The target was an SCP2 domain-containing protein: MESCKERIGKEYRETIKDIRRVWRAYTERGDEEIYDYGLCFDFVPSEEPGEEPYFRWQLSWGGPSDEFRFFVGPDFSLYKVEYWFMDWFDGAKITLRGKDFELLAEIWEHFFKEIAKMDESVRGQLGEEEWW

The starting design was a 77-residue minibinder: VDVDDDDYEVVRLRISPSGVLKRALRMYLFLLRAARRAPDPEEAKALLRLAYRAFLIILSALGNFPPPHFFYRRRRR

This is the structural model for those sequences.
Amino acid sequence: MESCKERIGKEYRETIKDIRRVWRAYTERGDEEIYDYGLCFDFVPSEEPGEEPYFRWQLSWGGPSDEFRFFVGPDFSLYKVEYWFMDWFDGAKITLRGKDFELLAEIWEHFFKEIAKMDESVRGQLGEEEWW
Amino acid sequence: VDVDDDDYEVVRLRISPSGVLKRALRMYLFLLRAARRAPDPEEAKALLRLAYRAFLIILSALGNFPPPHFFYRRRRR
């Protein structure tokens, strides 16, 4: 059986292509497929010192499962996006770059960011805003 | 130049039994809440079946065994 490292490339490209289609439909004609894309969107706090908290966009669940992780600063500005592909105890990830990153950053900025700001569980979890 | 703009680095990971358990528990609770809120009885039943599968994963993680293979994706071409 192929490892997640061997499988993630195809899944990533297919997923990015599909999300680009869905996002274009939303931005160009108000198609609402983006509202139901994926399973859930939630905040994952840091569990250990040195771990980065992130917002998770869960796309599938089971063996396998995949998700995007949005890493943001205290002002909710995005600095990193990862795509994770996991199958039981095996997993792999890709850090987004270039046009793929720009796509996810656009989706973050215009769709997810305001949802994320309404989640009270993130208060004090993103760094300097703890001083508020 | 025809160099692929889509170059990326793949990092292989190991997911601990506690990591599998945490993910399964989160999904289980999500699916139960979703089933409770579903207006369509057939959708509610489908979500409960998936919650049962998440429960099986929780049991497998506690027993340190891989659970049965299954896959759920809500909206993908």

The site centred on the target's strands and adjoining loops, where Trp61, Met86, Trp88 and Phe89 offered nonpolar surface beside the acidic Asp42 and Glu67. The binder laid a helix there and paired its strands with the target backbone around Gly91 and Trp61. All structures and changes in binding were computed, and none was checked by experiment. Each round edited the best design so far, called the parent.

The first round made L13K, replacing a strand leucine that lay against target Trp84, Gly91, Ala92 and Lys93. Predicted affinity went down. No reliable pose emerged, but a charge probably suited this partly nonpolar patch poorly, especially beside Lys93.

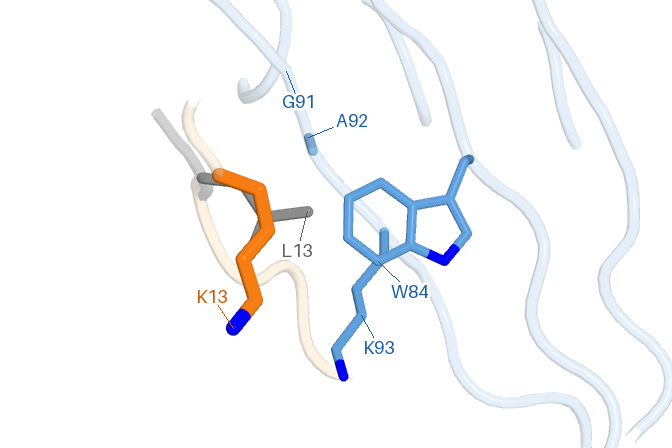
L13K beside target Trp84 and Lys93, with the old side chain gray, the new one orange and target residues blue. Dashes in these pictures mark polar contacts in a single prediction; the text goes by what most predictions agree on, which may be fewer bonds.

Round two combined Y8K, A24G and R73F. The tyrosine had touched target Tyr12 and Ile94, the alanine had met Trp61, and the arginine had paired with Asp66. The variant's modelled hold was weaker, and its placement uncertain. Lost packing, a more flexible helix or the missing salt bridge could each have contributed.

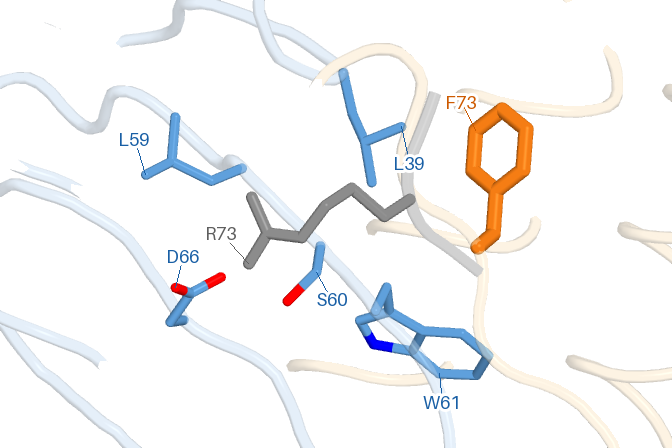
R73F near target Ser60 and Asp66.

Round three, F70R, replaced a ring resting on target Trp61 and Gly62. Relative to the parent, computed binding deteriorated. The new contacts could not be assigned, though arginine was plausibly a poor substitute for aromatic packing.

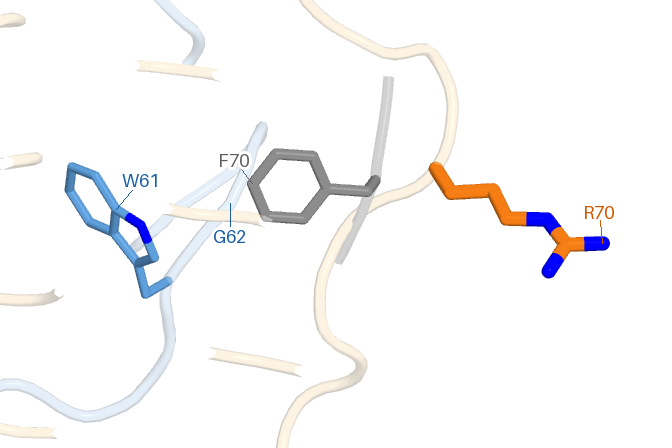
F70R beside target Trp61 and Gly62.

In round four, I15V shortened a loop residue lying against target Met86, Phe89, Asp90 and Gly91. The model suggested that this hindered recognition. It gave no dependable pose, but sensitivity to one methyl group implied a close fit.

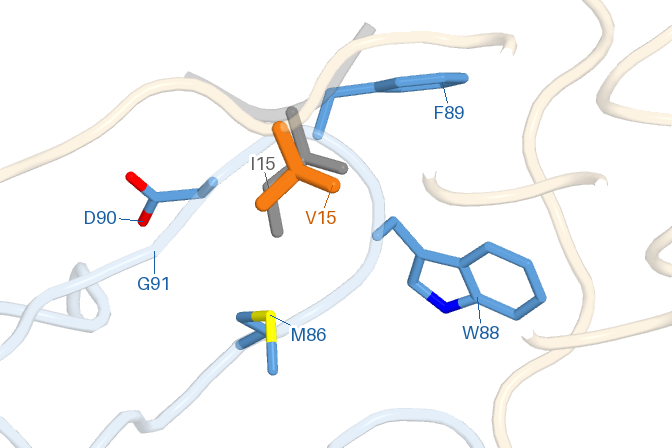
I15V among target Met86, Trp88 and Phe89.

Round five paired V11E, at a valine touching target Lys93, with F71Q, at a ring on target Ser60 and Pro64. The resulting binder was predicted to grip more firmly and became the parent. The glutamate kept the backbone pairing and added a salt bridge to Lys93, while the glutamine kept the packing and hydrogen-bonded to Ser60. Either polar match might have supplied the gain.

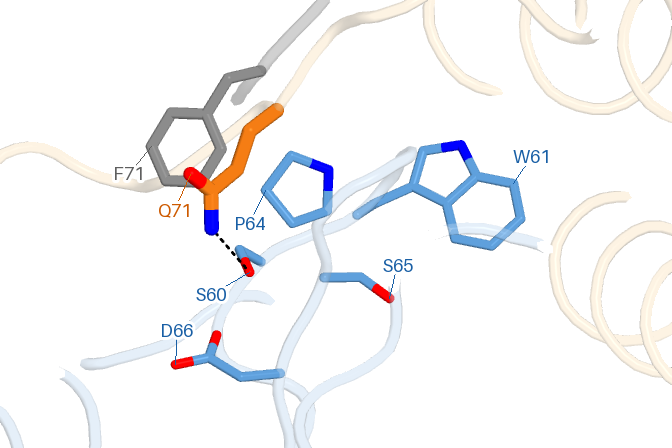
F71Q near target Ser60 and Pro64.

Round six made V10W and R26I. The valine had sat among target Lys5, Ile8 and Ile94, and the arginine had paired with target Asp42. Predicted affinity fell sharply, and no trustworthy pose remained. Crowding by tryptophan and loss of the salt bridge were both plausible causes.

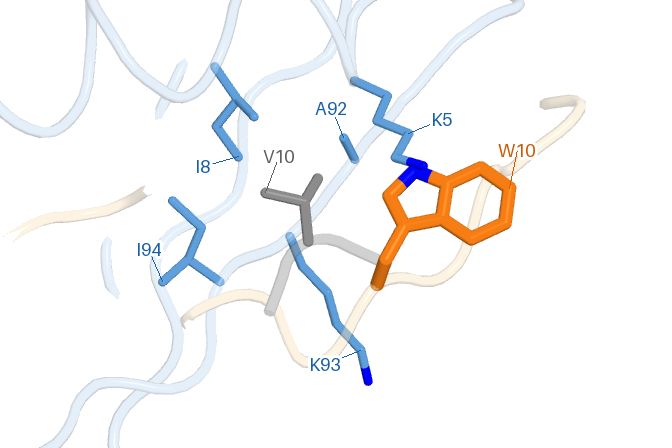
V10W among target Lys5, Ile8 and Ile94.

Round seven joined L13V, facing target Trp84, to F30W, at a helix residue touching target Cys40 and Asp42. The modelled hold was stronger, and both edits were kept. The valine preserved most of the leucine's contacts, while the tryptophan spanned target Leu39, Cys40 and Trp61. Binder position 13 apparently accepted a smaller nonpolar group, and the broader ring may have improved packing.

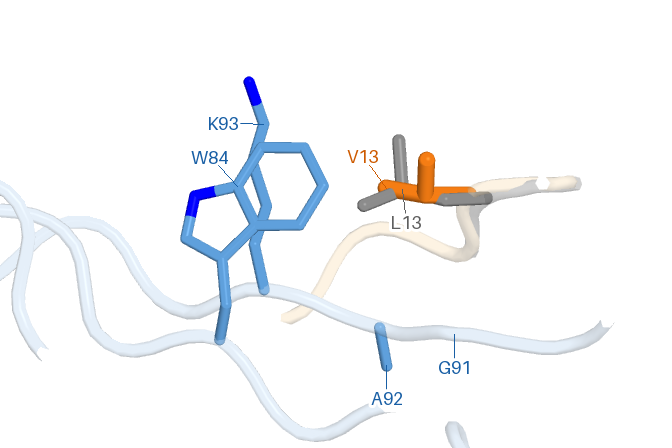
L13V beside target Trp84, Ala92 and Lys93.

Round eight brought W30F, K45R, H69S and R75E. Besides the tryptophan's contacts, these involved a histidine at target Gly63 and Pro64, an arginine paired with target Glu33, and a lysine with no regular partner. Computed binding deteriorated. The phenylalanine retained only Cys40, the serine grazed Gly63, and the Glu33 bridge vanished, so several losses probably contributed.

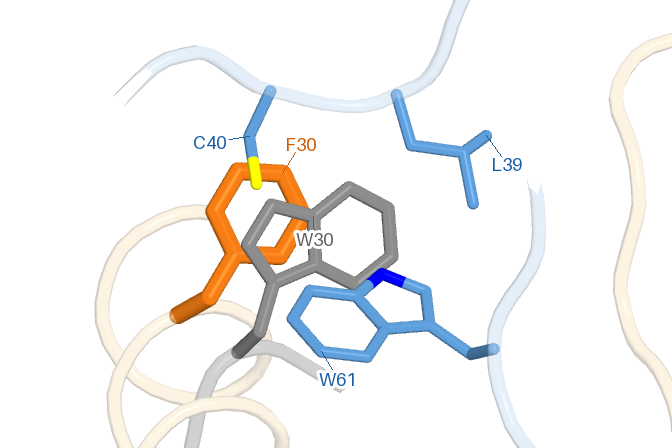
W30F near target Leu39, Cys40 and Trp61.

In round nine, Y8L replaced a loop tyrosine that touched target Tyr12 and Ile94 and hydrogen-bonded to Arg13. The model suggested little effect on recognition, and the parent stayed. Leucine kept the packing without the hydrogen bond, which therefore seemed dispensable.

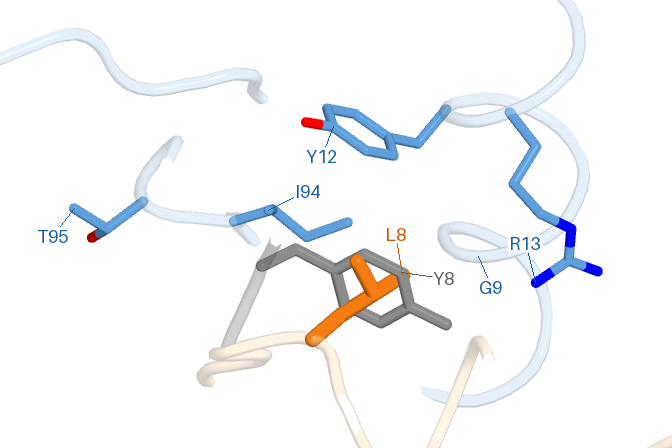
Y8L beside target Tyr12, Arg13 and Ile94.

Round ten enlarged the same tyrosine with Y8W. This binder was expected to grip about as firmly as the parent and was not adopted. Tryptophan covered target Gly9, Tyr12, Arg13 and Ile94, suggesting a surface that tolerated bulk without rewarding it.

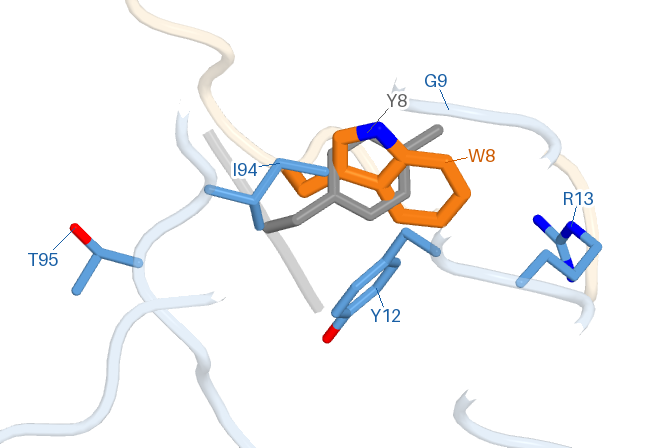
Y8W against target Gly9, Tyr12, Arg13 and Ile94.

Round eleven made A54S in the binder's second helix, where alanine had no lasting target contact. Predicted affinity went up, and the edit was carried forward. The serine hydrogen-bonded to target Trp61, which now met binder Arg23, Ala24 and Phe70 while parting from binder Trp30. The hydroxyl may have helped seat the target's indole ring.

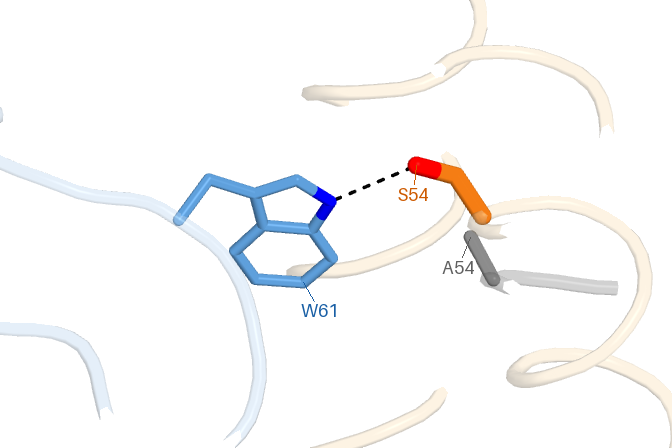
A54S beside target Trp61.

Round twelve combined D4T, R12P, I57T and H69K. The aspartate had no regular partner, the arginine had met target Lys5 and Asp90, the isoleucine Trp88, and the histidine Met1. The variant's computed hold was stronger, making it the parent. Binder Pro12 and Thr57 still touched Lys5 and Trp88, respectively, but the Asp90 salt bridge was gone and binder Lys69 only skimmed the target. The contacts did not explain the gain.

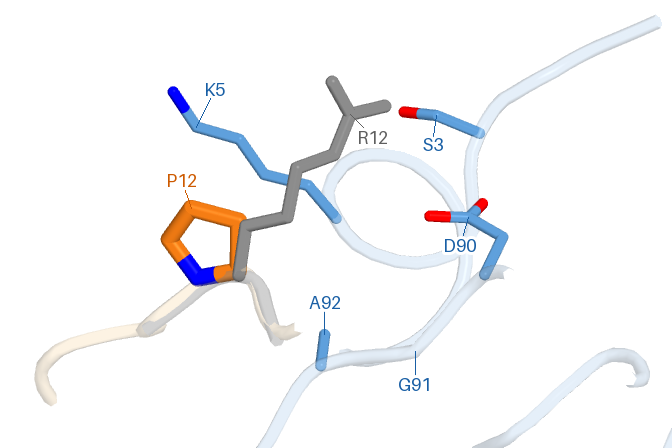
R12P near target Lys5 and Asp90.

Round thirteen made K22F, R23N, A24R and Y72L. The lysine had paired with target Glu47, the arginine and alanine had flanked Trp61, and the tyrosine had touched Leu39. Predicted binding deteriorated greatly. Binder Asn23 and Arg24 hydrogen-bonded to target Trp61 and Gly62, respectively, but the Glu47 bridge and the bond from binder Ser54 disappeared. The new bonds seemingly could not offset a disturbed fit around Trp61.

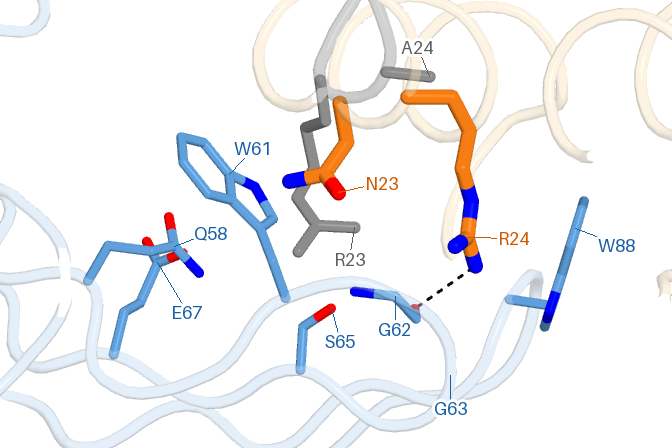
R23N and A24R near target Trp61, Gly62 and Trp88.

Round fourteen introduced I15R, W30Y, R73I and R77E, at residues whose target partners included Phe89, Cys40, Asp66 and Glu33, respectively. The model suggested severely hindered recognition and could not place the binder reliably. Putting a charge into the nonpolar patch around Phe89 was one likely cause.

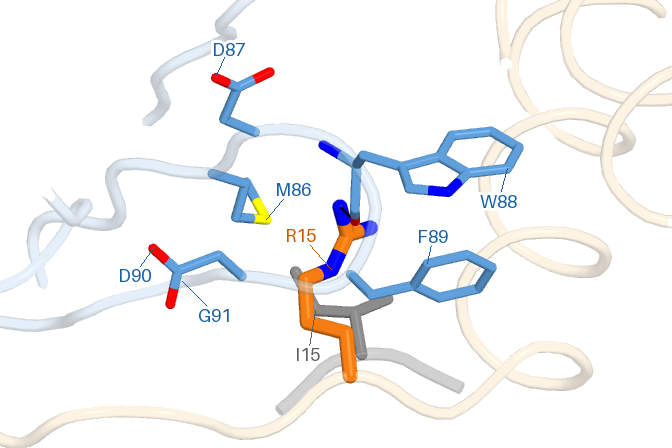
I15R among target Met86, Trp88 and Phe89.

Round fifteen combined Y8M, W30A and R74H. The tyrosine had rested on target Tyr12 and its neighbours, the tryptophan on Leu39 and Cys40, and the arginine had bonded to the Gly38 backbone. The binder was predicted to grip far less firmly. Methionine kept the packing and histidine bonded to the target's Asp36 backbone, but alanine scarcely reached the surface, and binder Arg26 lost target Asp42. Removing the large ring seemed the likeliest cause, though it was not tested alone.

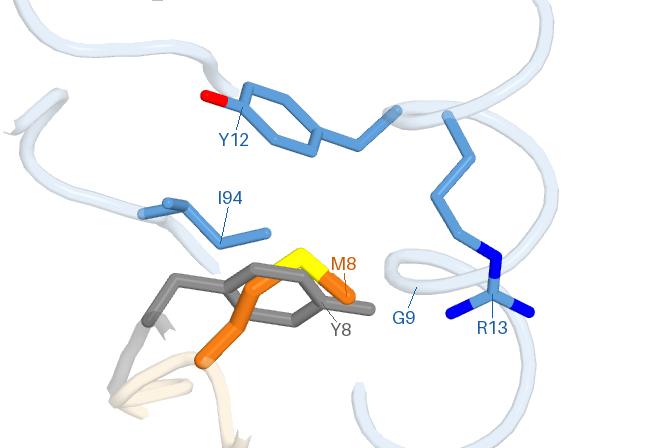
Y8M against target Tyr12, Arg13 and Ile94.

Round sixteen made A24S, L50A and R76G. The alanine had touched target Trp61, the leucine had no steady partner, and the arginine had met target Asp18 and Tyr37. Computed affinity went up, and all three edits passed into the parent. The serine stayed on Trp61 and binder Arg74 gained contacts with target Asp36 and Leu39, yet salt bridges to target Asp18 and Asp66 were lost. The binder's tail may have settled differently, but the contacts gave no clear explanation.

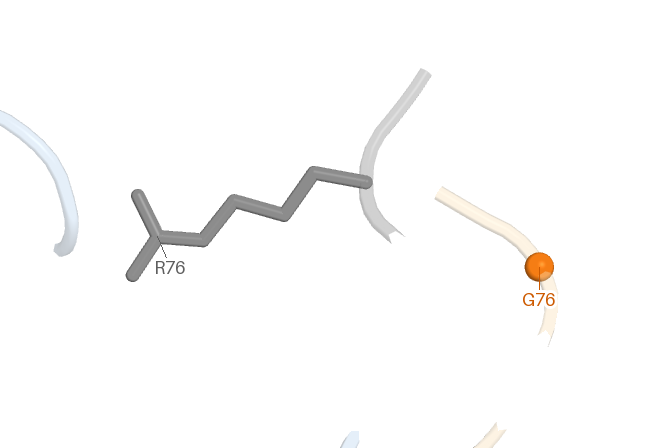
R76G, with the earlier binder superimposed on the new pose and no target residue near enough to draw.

Round seventeen paired F70R and Y72N, at strand residues that covered target Trp61, Trp88 and Leu39 and bonded to the target backbone. The modelled hold was much weaker. Both replacements made only glancing contact and lost their backbone bonds, suggesting that the rings had helped keep this strand paired.

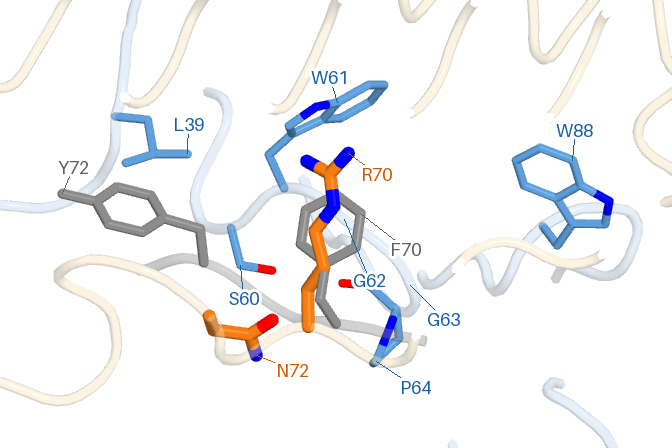
F70R and Y72N near target Leu39, Trp61 and Trp88.

Round eighteen made Y8L, Y28E and Y52R. Of these tyrosines, only the first had consistently touched the target, around Tyr12 and Ile94. Predicted binding deteriorated, although leucine still met both residues. Since Y8L had been neutral in an earlier parent, the new charges may have acted indirectly, perhaps by unsettling the binder's fold.

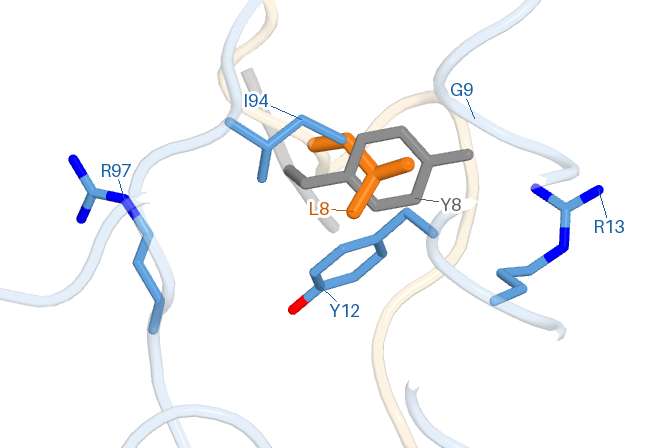
Y8L near target Gly9, Tyr12 and Ile94.

Round nineteen combined D7Y, Y8V, E9W and F70W. The acidic residues had only brushed the target, the tyrosine had lain on target Tyr12 and Ile94, and the phenylalanine on Trp61, Gly62 and Trp88. The model suggested that recognition was greatly hindered. Binder Trp70 kept the old contacts, Val8 kept some, and Trp9 reached target Arg97, so the contacts left the size of the loss unexplained.

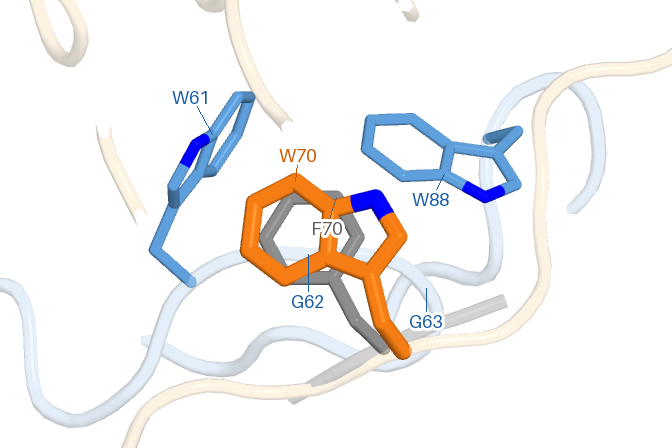
F70W beside target Trp61, Gly62 and Trp88.

The best design came from round sixteen and was predicted to bind far better than the start. It carried V11E, R12P, L13V, A24S, F30W, L50A, A54S, I57T, H69K, F71Q and R76G: VDVTDDDYEVEPVRISPSGVLKRSLRMYLWLLRAARRAPDPEEAKALLRAAYRSFLTILSALGNFPPPKFQYRRRGR

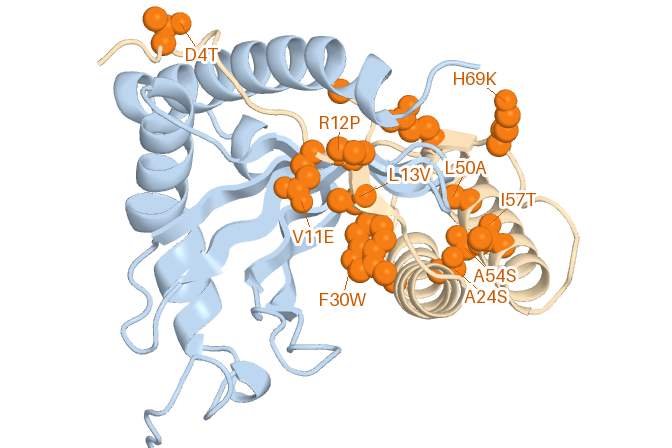
The final complex, with the target pale blue, the binder pale orange and side chains that differ from the start as orange spheres.

The predictions favored a binder that paired both strands with the target backbone and supported them with nonpolar side chains: valine at 10, valine or leucine at 13, isoleucine at 15, and aromatic rings at 70 and 72. A large ring at binder position 30 suited target Leu39 and Cys40, while position 8 accepted several sizeable hydrophobic groups. Polar residues were favored where a partner waited, most clearly binder Ser54 at target Trp61, and less certainly binder Glu11, Gln71 and Arg26 at target Lys93, Ser60 and Asp42. The predictions argued against positive charge at binder positions 13 and 70 and against shortening Ile15. On the weaker evidence of combined edits, they also discouraged charge at 15, bulk at 10 or 24, and a smaller side chain at 30.